The target is a NifU family protein from Actinomycetes.

Target sequence: MSEQSLAPIPMHPEPVSHDSLALRWVIPAGLIPCGVPVALPRPLAELFDEGLLVKALVEESAIWLWIGEGQSWSTLGVQVRSALGESLRHLDQWRIESDDETVLNLVATGVLDGPVGDVIRSHGGCVELACVTGNTVTVRMSGACSSCPAIGFTLRNRIEQEIRRRYSSLDKVLAA

Starting nanobody, numbered sequentially like the target: EVQLVESGGGLVQAGGSLRLSCVASGIIVEDEWMAWYRQPPGNERDWVATIVGDLLEYADSVKGRFTVSRDNAKNTLYLQMNSLEPEDTATYYCWDLGSQIWGQGTLVTVSS

A model of the two together, with the target as the first chain:
């Protein structure tokens, strides 16, 4: 495929629990390095200059984008998608500072706040992030789900599987 | 208040077809960025398809088999699913980007 005739890069947004200003934009894995963007192609950079976007973070298969307070995704969504799509056509203009613990913290929090965590909470349990150290995540489980070792082991393995799906360098998930 | 109601799910044999509906109130489907997602049993919610304006996008796993459309007079989003496979078994949800509201879901079971 020539760069001039490439089909649009596949992307779709996913909501972020408890943060209506953020969307997690899923893209093909490995397009850009993980971490904190410090330089962006012009279409995205202009949105940051205008205060319409205020933060970004790159994980392996997604880019997180935060809109400014007072903005809404209903008014910005198409504009941001268009700017992101064009910016992904200029991969050489992205500059990313590596920040593995920040990325893993965000991924782990998202997994615990998402459907895996919902299953735990629906059974009277509670799970929370205790810490991230290097590539190791420590979680604290309590409530009904923590009273059976086999259930606790299965839930921790499920959490580890979901985090590893988004952060492939994950070492392990420990119980606090 | 935005509400999305999915329907049309059920049990179907592999190779069969189903059409899902998502009836919206509180938004105008024609103007919205809307999507279909599905959640296979025991798994995370996966993106299926997007419609916004004239843009239609599909996940690779459904491309060529599934089609998104809308009926603006009925304020309804559709997902036509053809050549169904057991791997398509999931609860299907519609989602509206602007409101970030999900429907309640409709279960599709594809038996071999």
């Amino acid at each position: 495929m020539s760069e001039q005739s490439l089909a649009p890069i596949p992307m779709h947004p996913e909501p972020v629990s408890h943060d209506s200003l953020a969307l997690r934009w899923v893209i093909p894995a490995g397009l850009i390095p993980c971490g904190v963007p410090v330089a962006l192609p012009r279409p995205l950079a202009e949105l940051f200059d205008e205060g319409l976007l205020v933060k970004a973070l790159v994980e392996e298969s997604a880019i997180w984008l935060w809109i400014g307070e007072g903005q809404s995704w209903s008014t910005l969504g198409v504009q941001v998608r268009s700017a992101l799509g064009e910016s992904l056509r200029h991969l050489d203009q992205w500059r990313i500072e590596s920040d593995d613990e920040t990325v893993l913290n965000l991924v782990a929090t998202g997994v615990l706040d998402g459907p895996v965590g919902d299953v735990i909470r629906s059974h009277g349990g509670c799970v929370e992030l205790a810490c991230v150290t290097g590539n190791t995540v420590t979680v604290r489980m309590s409530g009904a789900c923590s009273s059976c070792p086999a259930i606790g082991f299965t839930l921790r393995n499920r959490i580890e599987q979901e985090i590893r799906r988004r952060y492939s360098s994950l070492d392990k998930v420990l119980a606090a | 208040e935005v509400q999305l109601v999915e329907s049309g799910g059920g049990l179907v044999q592999a190779g069969g077809s189903l059409r899902l509906s998502c009836v919206a109130s509180g938004i105008i489907v024609e103007d919205e960025w809307m999507a279909w997602y599905r959640q296979p049993p025991g798994n995370e919610r996966d993106w299926v398809a997007t419609i916004v304006g004239d843009l239609l996008e599909y996940a690779d796993s459904v491309k060529g088999r599934f089609t998104v459309s809308r009926d603006n007079a009925k304020n309804t989003l559709y997902l036509q699913m053809n050549s169904l496979e057991p791997e398509d078994t999931a609860t299907y949800y519609c989602w509206d980007l602007g409101s970030q509201i999900w429907g309640q879901g409709t279960l599709v079971t594809v038996s071999s």

All structures and binding outcomes here are computed predictions, not measurements.

## Variant 1: position 98

Introduced into the binder, Gly98→Ser gives a lower predicted affinity. In the parent, this CDR3 glycine only grazes target Ser74. The variant cannot be placed reliably, so contacts offer no explanation, and Gly98 stays.

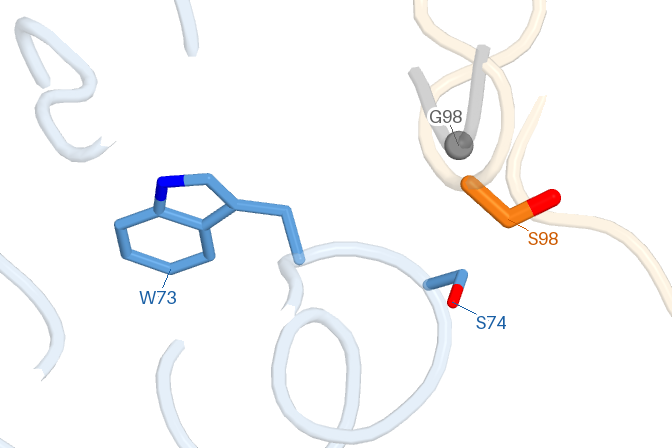
Gly98→Ser near target Trp73 and Ser74, with the old side chain gray, the new one orange and target residues blue. In every panel, a dashed line is a polar contact in that particular model; the text counts only contacts that most of the models share.

## Variant 2: positions 97 and 98

In the Leu97→Phe + Gly98→Asn variant, predicted recognition of the target is far poorer than in the parent. Binder Leu97 rests against target Pro13 and Leu23. Larger side chains may crowd this part of CDR3, but the variant's pose is too uncertain to tell.

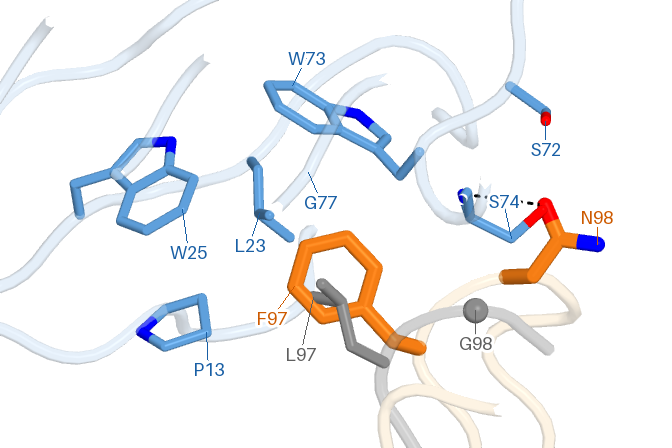
Leu97→Phe + Gly98→Asn near target Pro13, Leu23, Trp73 and Ser74.

## Variant 3: positions 33 and 52

Trp33→Tyr + Val52→Ser appears to improve modelled binding. In CDR1, tryptophan covers target Pro13, Trp25, Gly77, Val78 and Arg81, while tyrosine keeps only Pro13 and Arg81. In CDR2, serine skims target Val78 as valine did. Binder Leu97 now reaches target Gly77, so the smaller residues may let the binder settle differently. Both replacements carry forward.

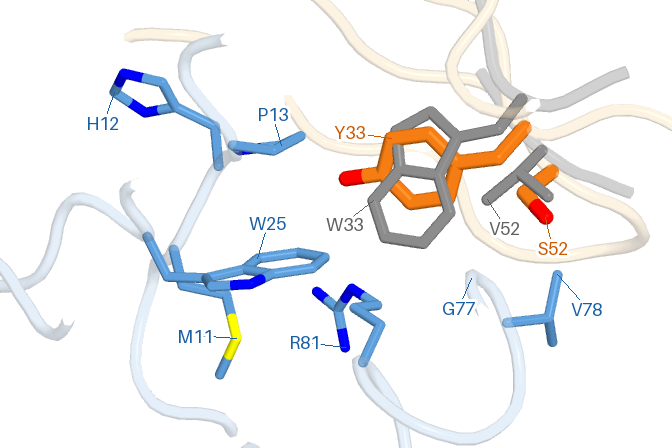
Trp33→Tyr + Val52→Ser near target Pro13, Trp25, Val78 and Arg81.

## Variant 4: positions 97 and 99

Leu97→Ile + Ser99→Asn is expected to strengthen the complex. Ile97 keeps target Pro13 but gives up Leu23 and Gly77, and Asn99 brushes target Ser74 where serine had no stable partner. Binder Tyr33 gains target Trp25 and Gly77, and binder Trp95 gains Glu14, suggesting a better fit around the changed sites. This becomes the parent.

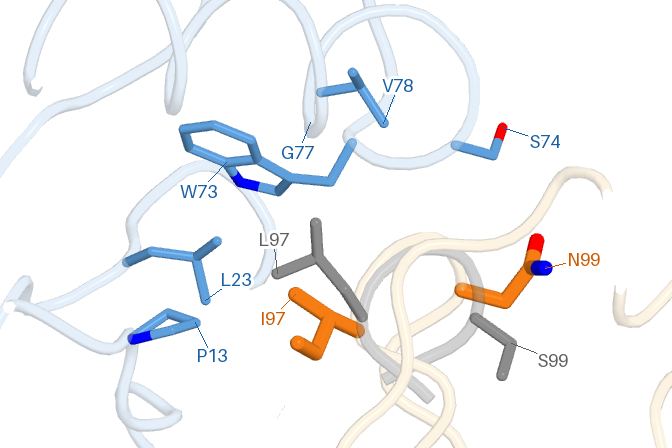
Leu97→Ile + Ser99→Asn near target Pro13, Leu23 and Ser74.

## Variant 5: positions 33, 52 and 55

Our model estimates that Tyr33→Met + Ser52→Thr + Leu55→Phe boosts binding. Met33 retains only target Gly77 from the tyrosine's contacts. In CDR2, Thr52 and Phe55 turn glancing contacts with target Arg81 into close ones, and Phe55 also reaches Pro8.

Binder Glu32 gains a hydrogen bond to target Ser74, and framework Glu44 a salt bridge to Arg158, although binder Tyr37 loses its bond to the Pro13 backbone. The three replacements carry forward together, with their shares of the gain unresolved.

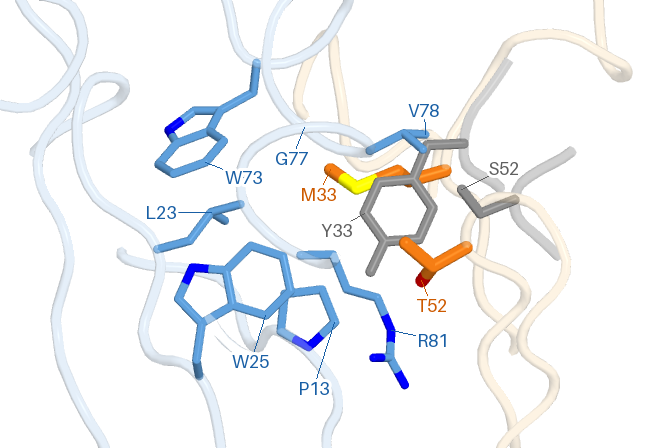
Tyr33→Met + Ser52→Thr near target Trp25, Gly77, Val78 and Arg81.

## Variant 6: positions 32 and 57

Here Glu32→Asn + Glu57→Arg sharply lowers predicted binding. Asn32 loses the hydrogen bond to target Ser74. In CDR2, Glu57 lies against target Pro10 and forms a salt bridge with Arg81, whereas arginine only skims Pro10 and Met11. Reversing the charge of Arg81's partner is a plausible cause, though it is not tested alone.

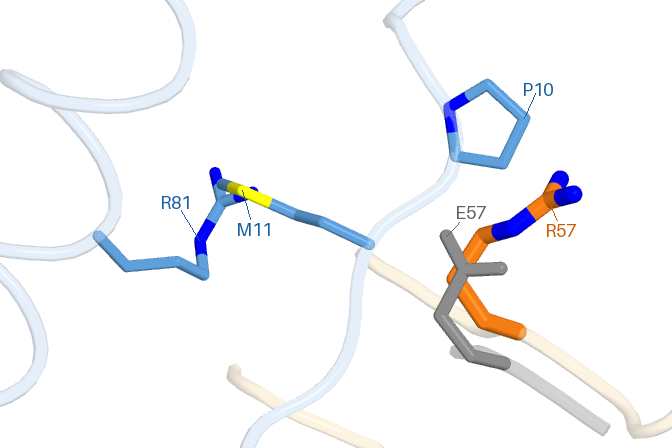
Glu57→Arg near target Pro10, Met11 and Arg81.

## Variant 7: position 97

Introduced into the binder, Ile97→Ala gives an improved predicted affinity. Isoleucine presses against target Pro13 and Leu23, while alanine makes only light contact with these and Trp73. Binder Thr50 and Trp95 gain contact with Pro13, and Glu32 settles against Ser74. A small side chain here probably lets other residues seat better. Ala97 carries forward.

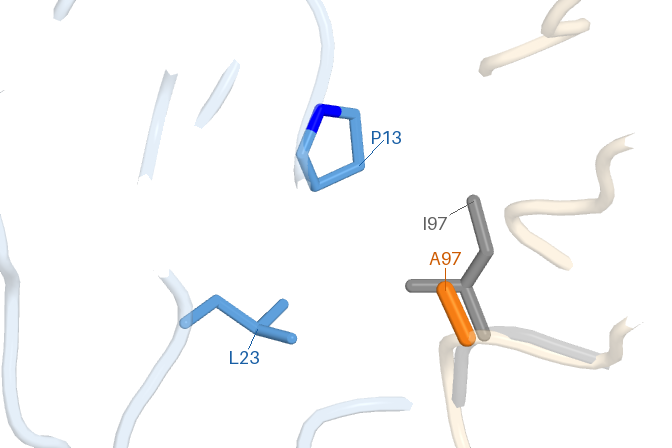
Ile97→Ala near target Pro13 and Leu23.

## Variant 8: positions 55, 57 and 99

In the Phe55→Leu + Glu57→Asp + Asn99→Gly variant, predicted recognition is poorer than in the parent. Leu55 still meets target Arg81, and the shorter Asp57 keeps the salt bridge but no longer reaches Pro10. Gly99 cannot make the hydrogen bond that the parent's Asn99 now forms with target Ser74. Any of the three could contribute.

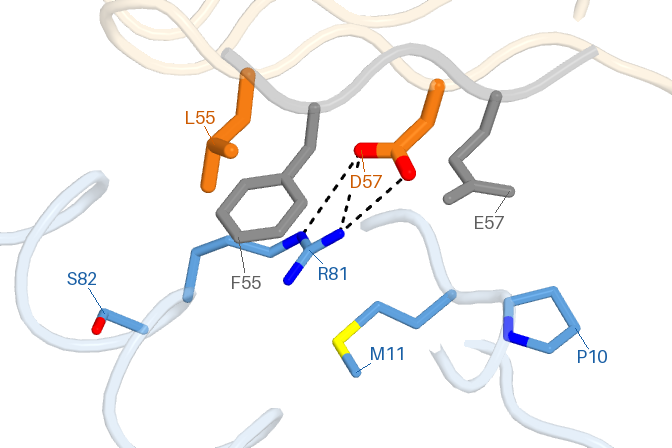
Glu57→Asp + Phe55→Leu near target Pro10 and Arg81.

## Variant 9: positions 55 and 98

Phe55→Arg + Gly98→Gln appears to impair modelled binding severely. Arg55 puts a positive charge beside target Arg81, where repulsion is likely. Gln98 keeps the glycine's backbone hydrogen bond with target Ser74 and adds contacts with Ser74 and Trp73. However, binder Glu32 loses Ser74 and Met33 loses Trp73, so the glutamine may displace CDR1.

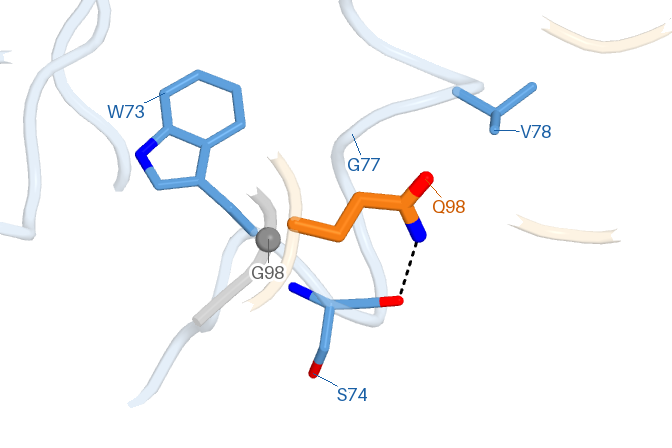
Gly98→Gln near target Trp73 and Ser74.

## Variant 10: position 55

Phe55→Trp is expected to leave the complex about as strong as before. Tryptophan lies against target Arg81 as phenylalanine does, and extends to Ser82. An aromatic face suits an arginine side chain, and either ring seems sufficient. The parent keeps Phe55.

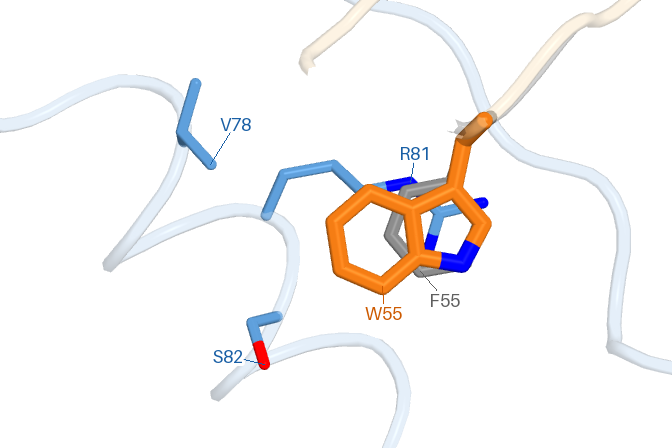
Phe55→Trp near target Arg81 and Ser82.

## Variant 11: positions 31 and 52

Our model estimates that Asp31→Gly + Thr52→Arg greatly diminishes binding. In CDR1, Asp31 only brushes target Ser74 and Val78, and glycine keeps the light Val78 contact. Arg52 meets target Val78 and Arg81 as threonine does, but brings a like charge close to Arg81. That repulsion is the likelier cause.

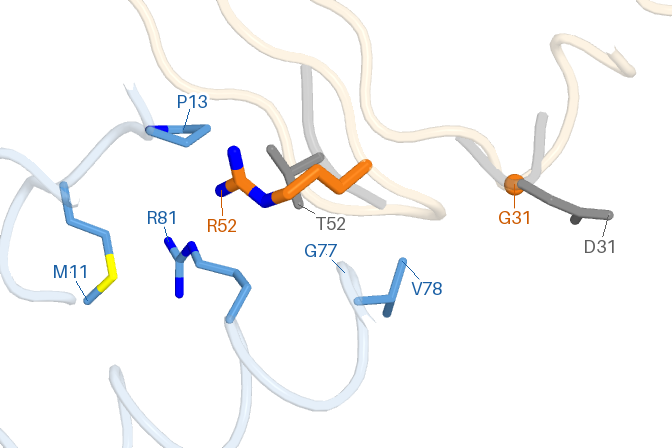
Thr52→Arg + Asp31→Gly near target Val78 and Arg81.

## Variant 12: positions 98 and 99

Here Gly98→Ala + Asn99→Asp lowers predicted binding. Ala98 touches target Ser74 but lacks the glycine's backbone hydrogen bond, and Asp99 loses the asparagine's bond to the same residue. Binder Gln100 also loses its bond to the target Ser20 backbone. This stretch of CDR3 seems sensitive to even small changes.

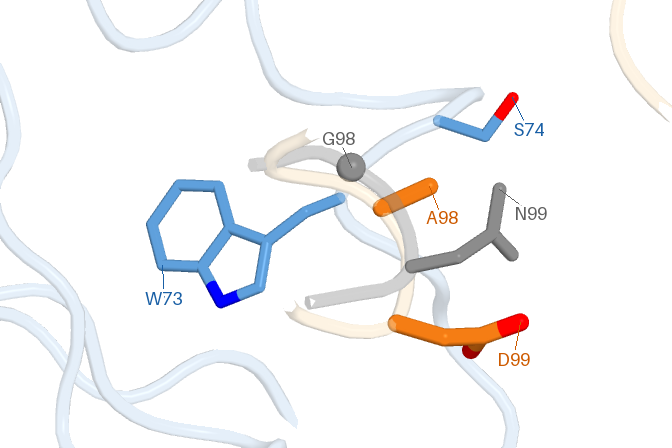
Gly98→Ala + Asn99→Asp near target Trp73 and Ser74.

## Variant 13: position 55

Introduced alone, Phe55→Leu gives a compromised predicted affinity. Leucine contacts target Pro8 instead of Arg81, and binder Glu57 and Thr50 lose target Pro10 and His12, respectively. Leucine does reach Arg81 in variant 8, which also falls short, so the aromatic ring probably offers more than simple contact.

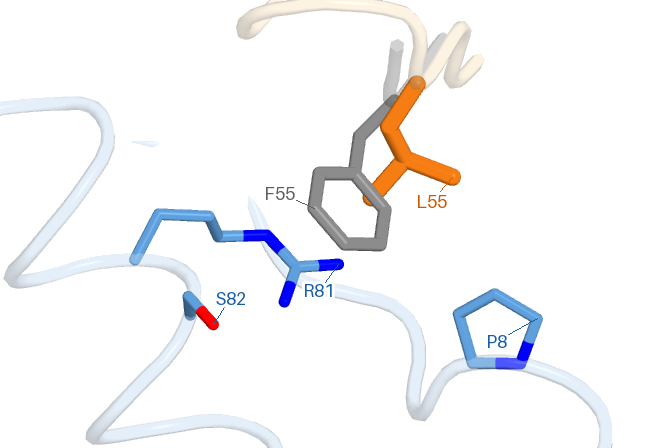
Phe55→Leu near target Pro8 and Arg81.

## Variant 14: positions 31, 50 and 55

In the Asp31→Gln + Thr50→His + Phe55→Ser variant, predicted recognition is poorer than in the parent. Gln31 remains peripheral, near target Val78, and His50 in CDR2 keeps the threonine's contacts with target His12 and Pro13. Ser55 hydrogen bonds to target Arg81, which may be a poor substitute for the ring. Binder Glu32 and Met33 also lose target Ser74 and Trp73, respectively.

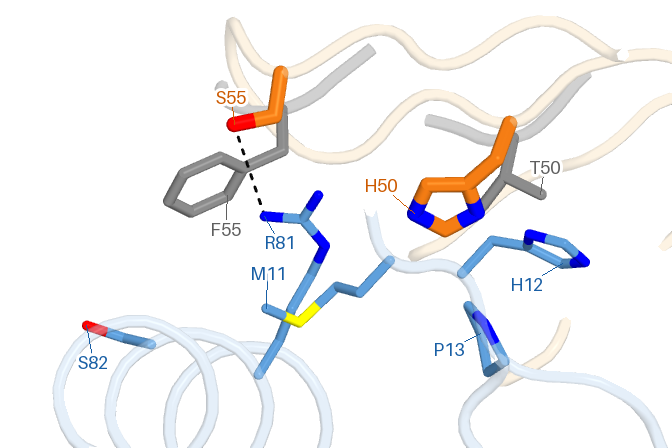
Thr50→His + Phe55→Ser near target His12, Pro13 and Arg81.

## Variant 15: position 32

Glu32→Lys appears to have little effect on modelled binding. Lysine loses the hydrogen bond to target Ser74 but still lies against it. Neither that bond nor the negative charge seems essential, which points toward Glu57→Arg as the main problem in variant 6. The parent keeps Glu32.

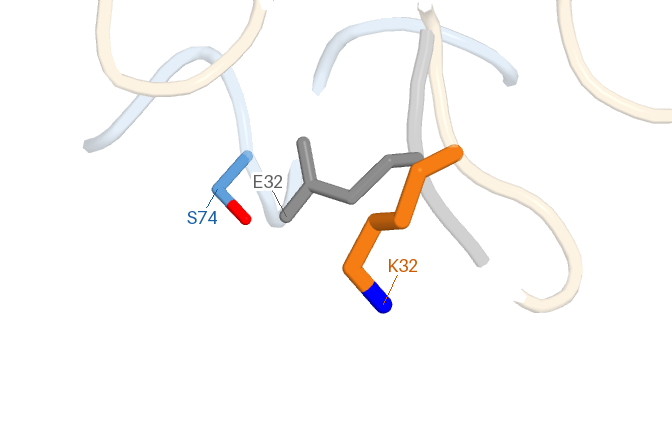
Glu32→Lys near target Ser74.

## Variant 16: positions 55, 57 and 98

Phe55→Thr + Glu57→Tyr + Gly98→Val is expected to weaken the complex greatly. The replacements remove the ring and the acid that engage target Arg81, and put a branched side chain where glycine bonds to Ser74. No dependable pose emerges, so these causes remain conjecture.

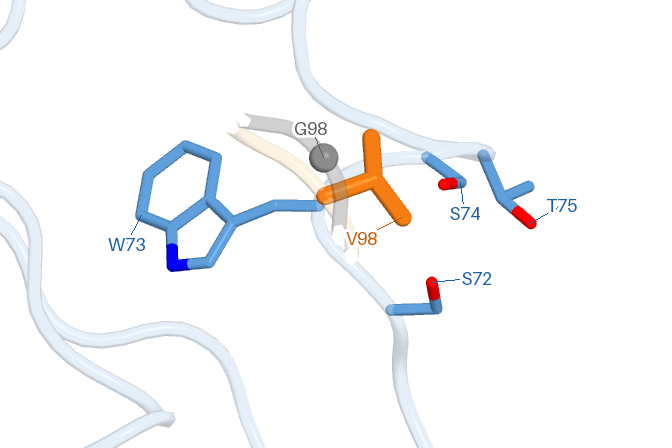
Gly98→Val near target Trp73 and Ser74, with the variant laid onto the parent's pose.

## Variant 17: positions 53, 55 and 97

Our model estimates that Gly53→Ser + Phe55→Ile + Ala97→Val diminishes binding. Ser53 in CDR2 loses the glycine's faint contact with target Val78, and Ile55 meets Arg81 without a ring. Val97 restores close contact with target Pro13 and Leu23, while binder Glu32 loses Ser74. This fits a preference for a small residue at 97, without isolating it.

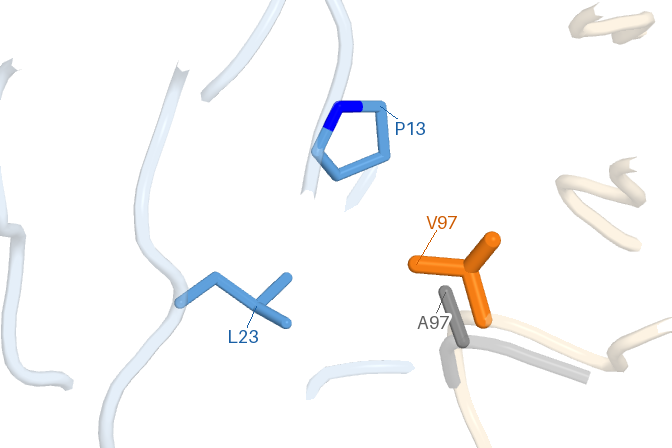
Ala97→Val near target Pro13 and Leu23.

## Variant 18: positions 33 and 53

Here Met33→Tyr + Gly53→Trp sharply lowers predicted binding. Tyr33 keeps target Trp25 and Gly77 but trades Trp73 for Pro13, and Trp53 presses against Val78, which glycine only grazes. Binder Glu32 loses target Ser74, and Glu44 loses its salt bridge to Arg158. The added bulk may shift the whole binder.

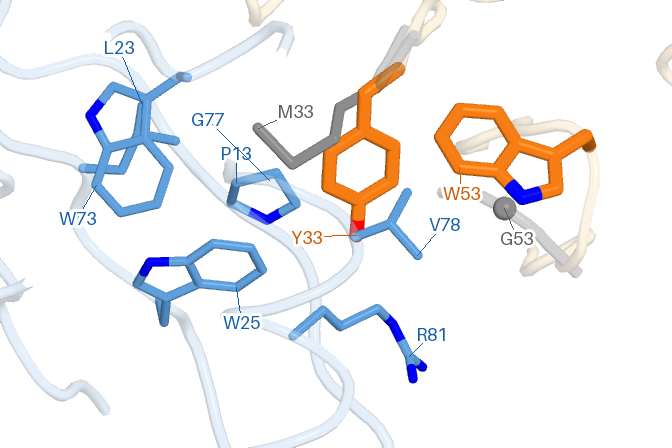
Met33→Tyr + Gly53→Trp near target Pro13, Trp25, Trp73 and Val78.

## Overall best design

The best design is variant 7, which differs from the start by Trp33→Met + Val52→Thr + Leu55→Phe + Leu97→Ala + Ser99→Asn. It is predicted to bind far better than the start, and its interface is modelled with confidence.

Final sequence: EVQLVESGGGLVQAGGSLRLSCVASGIIVEDEMMAWYRQPPGNERDWVATITGDFLEYADSVKGRFTVSRDNAKNTLYLQMNSLEPEDTATYYCWDAGNQIWGQGTLVTVSS

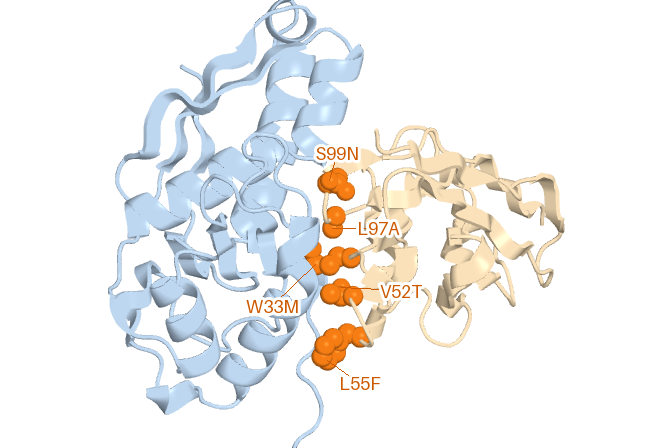
The final complex, with the target pale blue, the binder pale orange and side chains that differ from the start as orange spheres.

## What the predictions favor

Around target Arg81, the predictions favor an aromatic residue at binder position 55 (Phe or Trp), a small neutral Thr52, and Glu57 as a salt-bridge partner. Every variant with arginine at 52, 55 or 57 fares far worse, though each also carries another replacement.

Near target Trp73 and Ser74, they favor Gly98 and Asn99, which hydrogen bond to Ser74, and a flexible Met33 against Trp25, Trp73 and Gly77. Binder position 32 accepts Glu or Lys. Every variant that replaces Gly98 or Gly53 is predicted to bind worse, although only Gly98→Ser is tested alone.

At target Pro13 and Leu23, the predictions favor a small Ala97, leaving the close contacts to binder Trp95, Thr50 and Gln100. Framework Trp47 and Trp102 meet target His12 and Pro15, and Glu44 pairs with Arg158, but these positions are never varied. Overall, the predictions argue against positive charge near Arg81 and extra bulk at binder positions 97 and 98.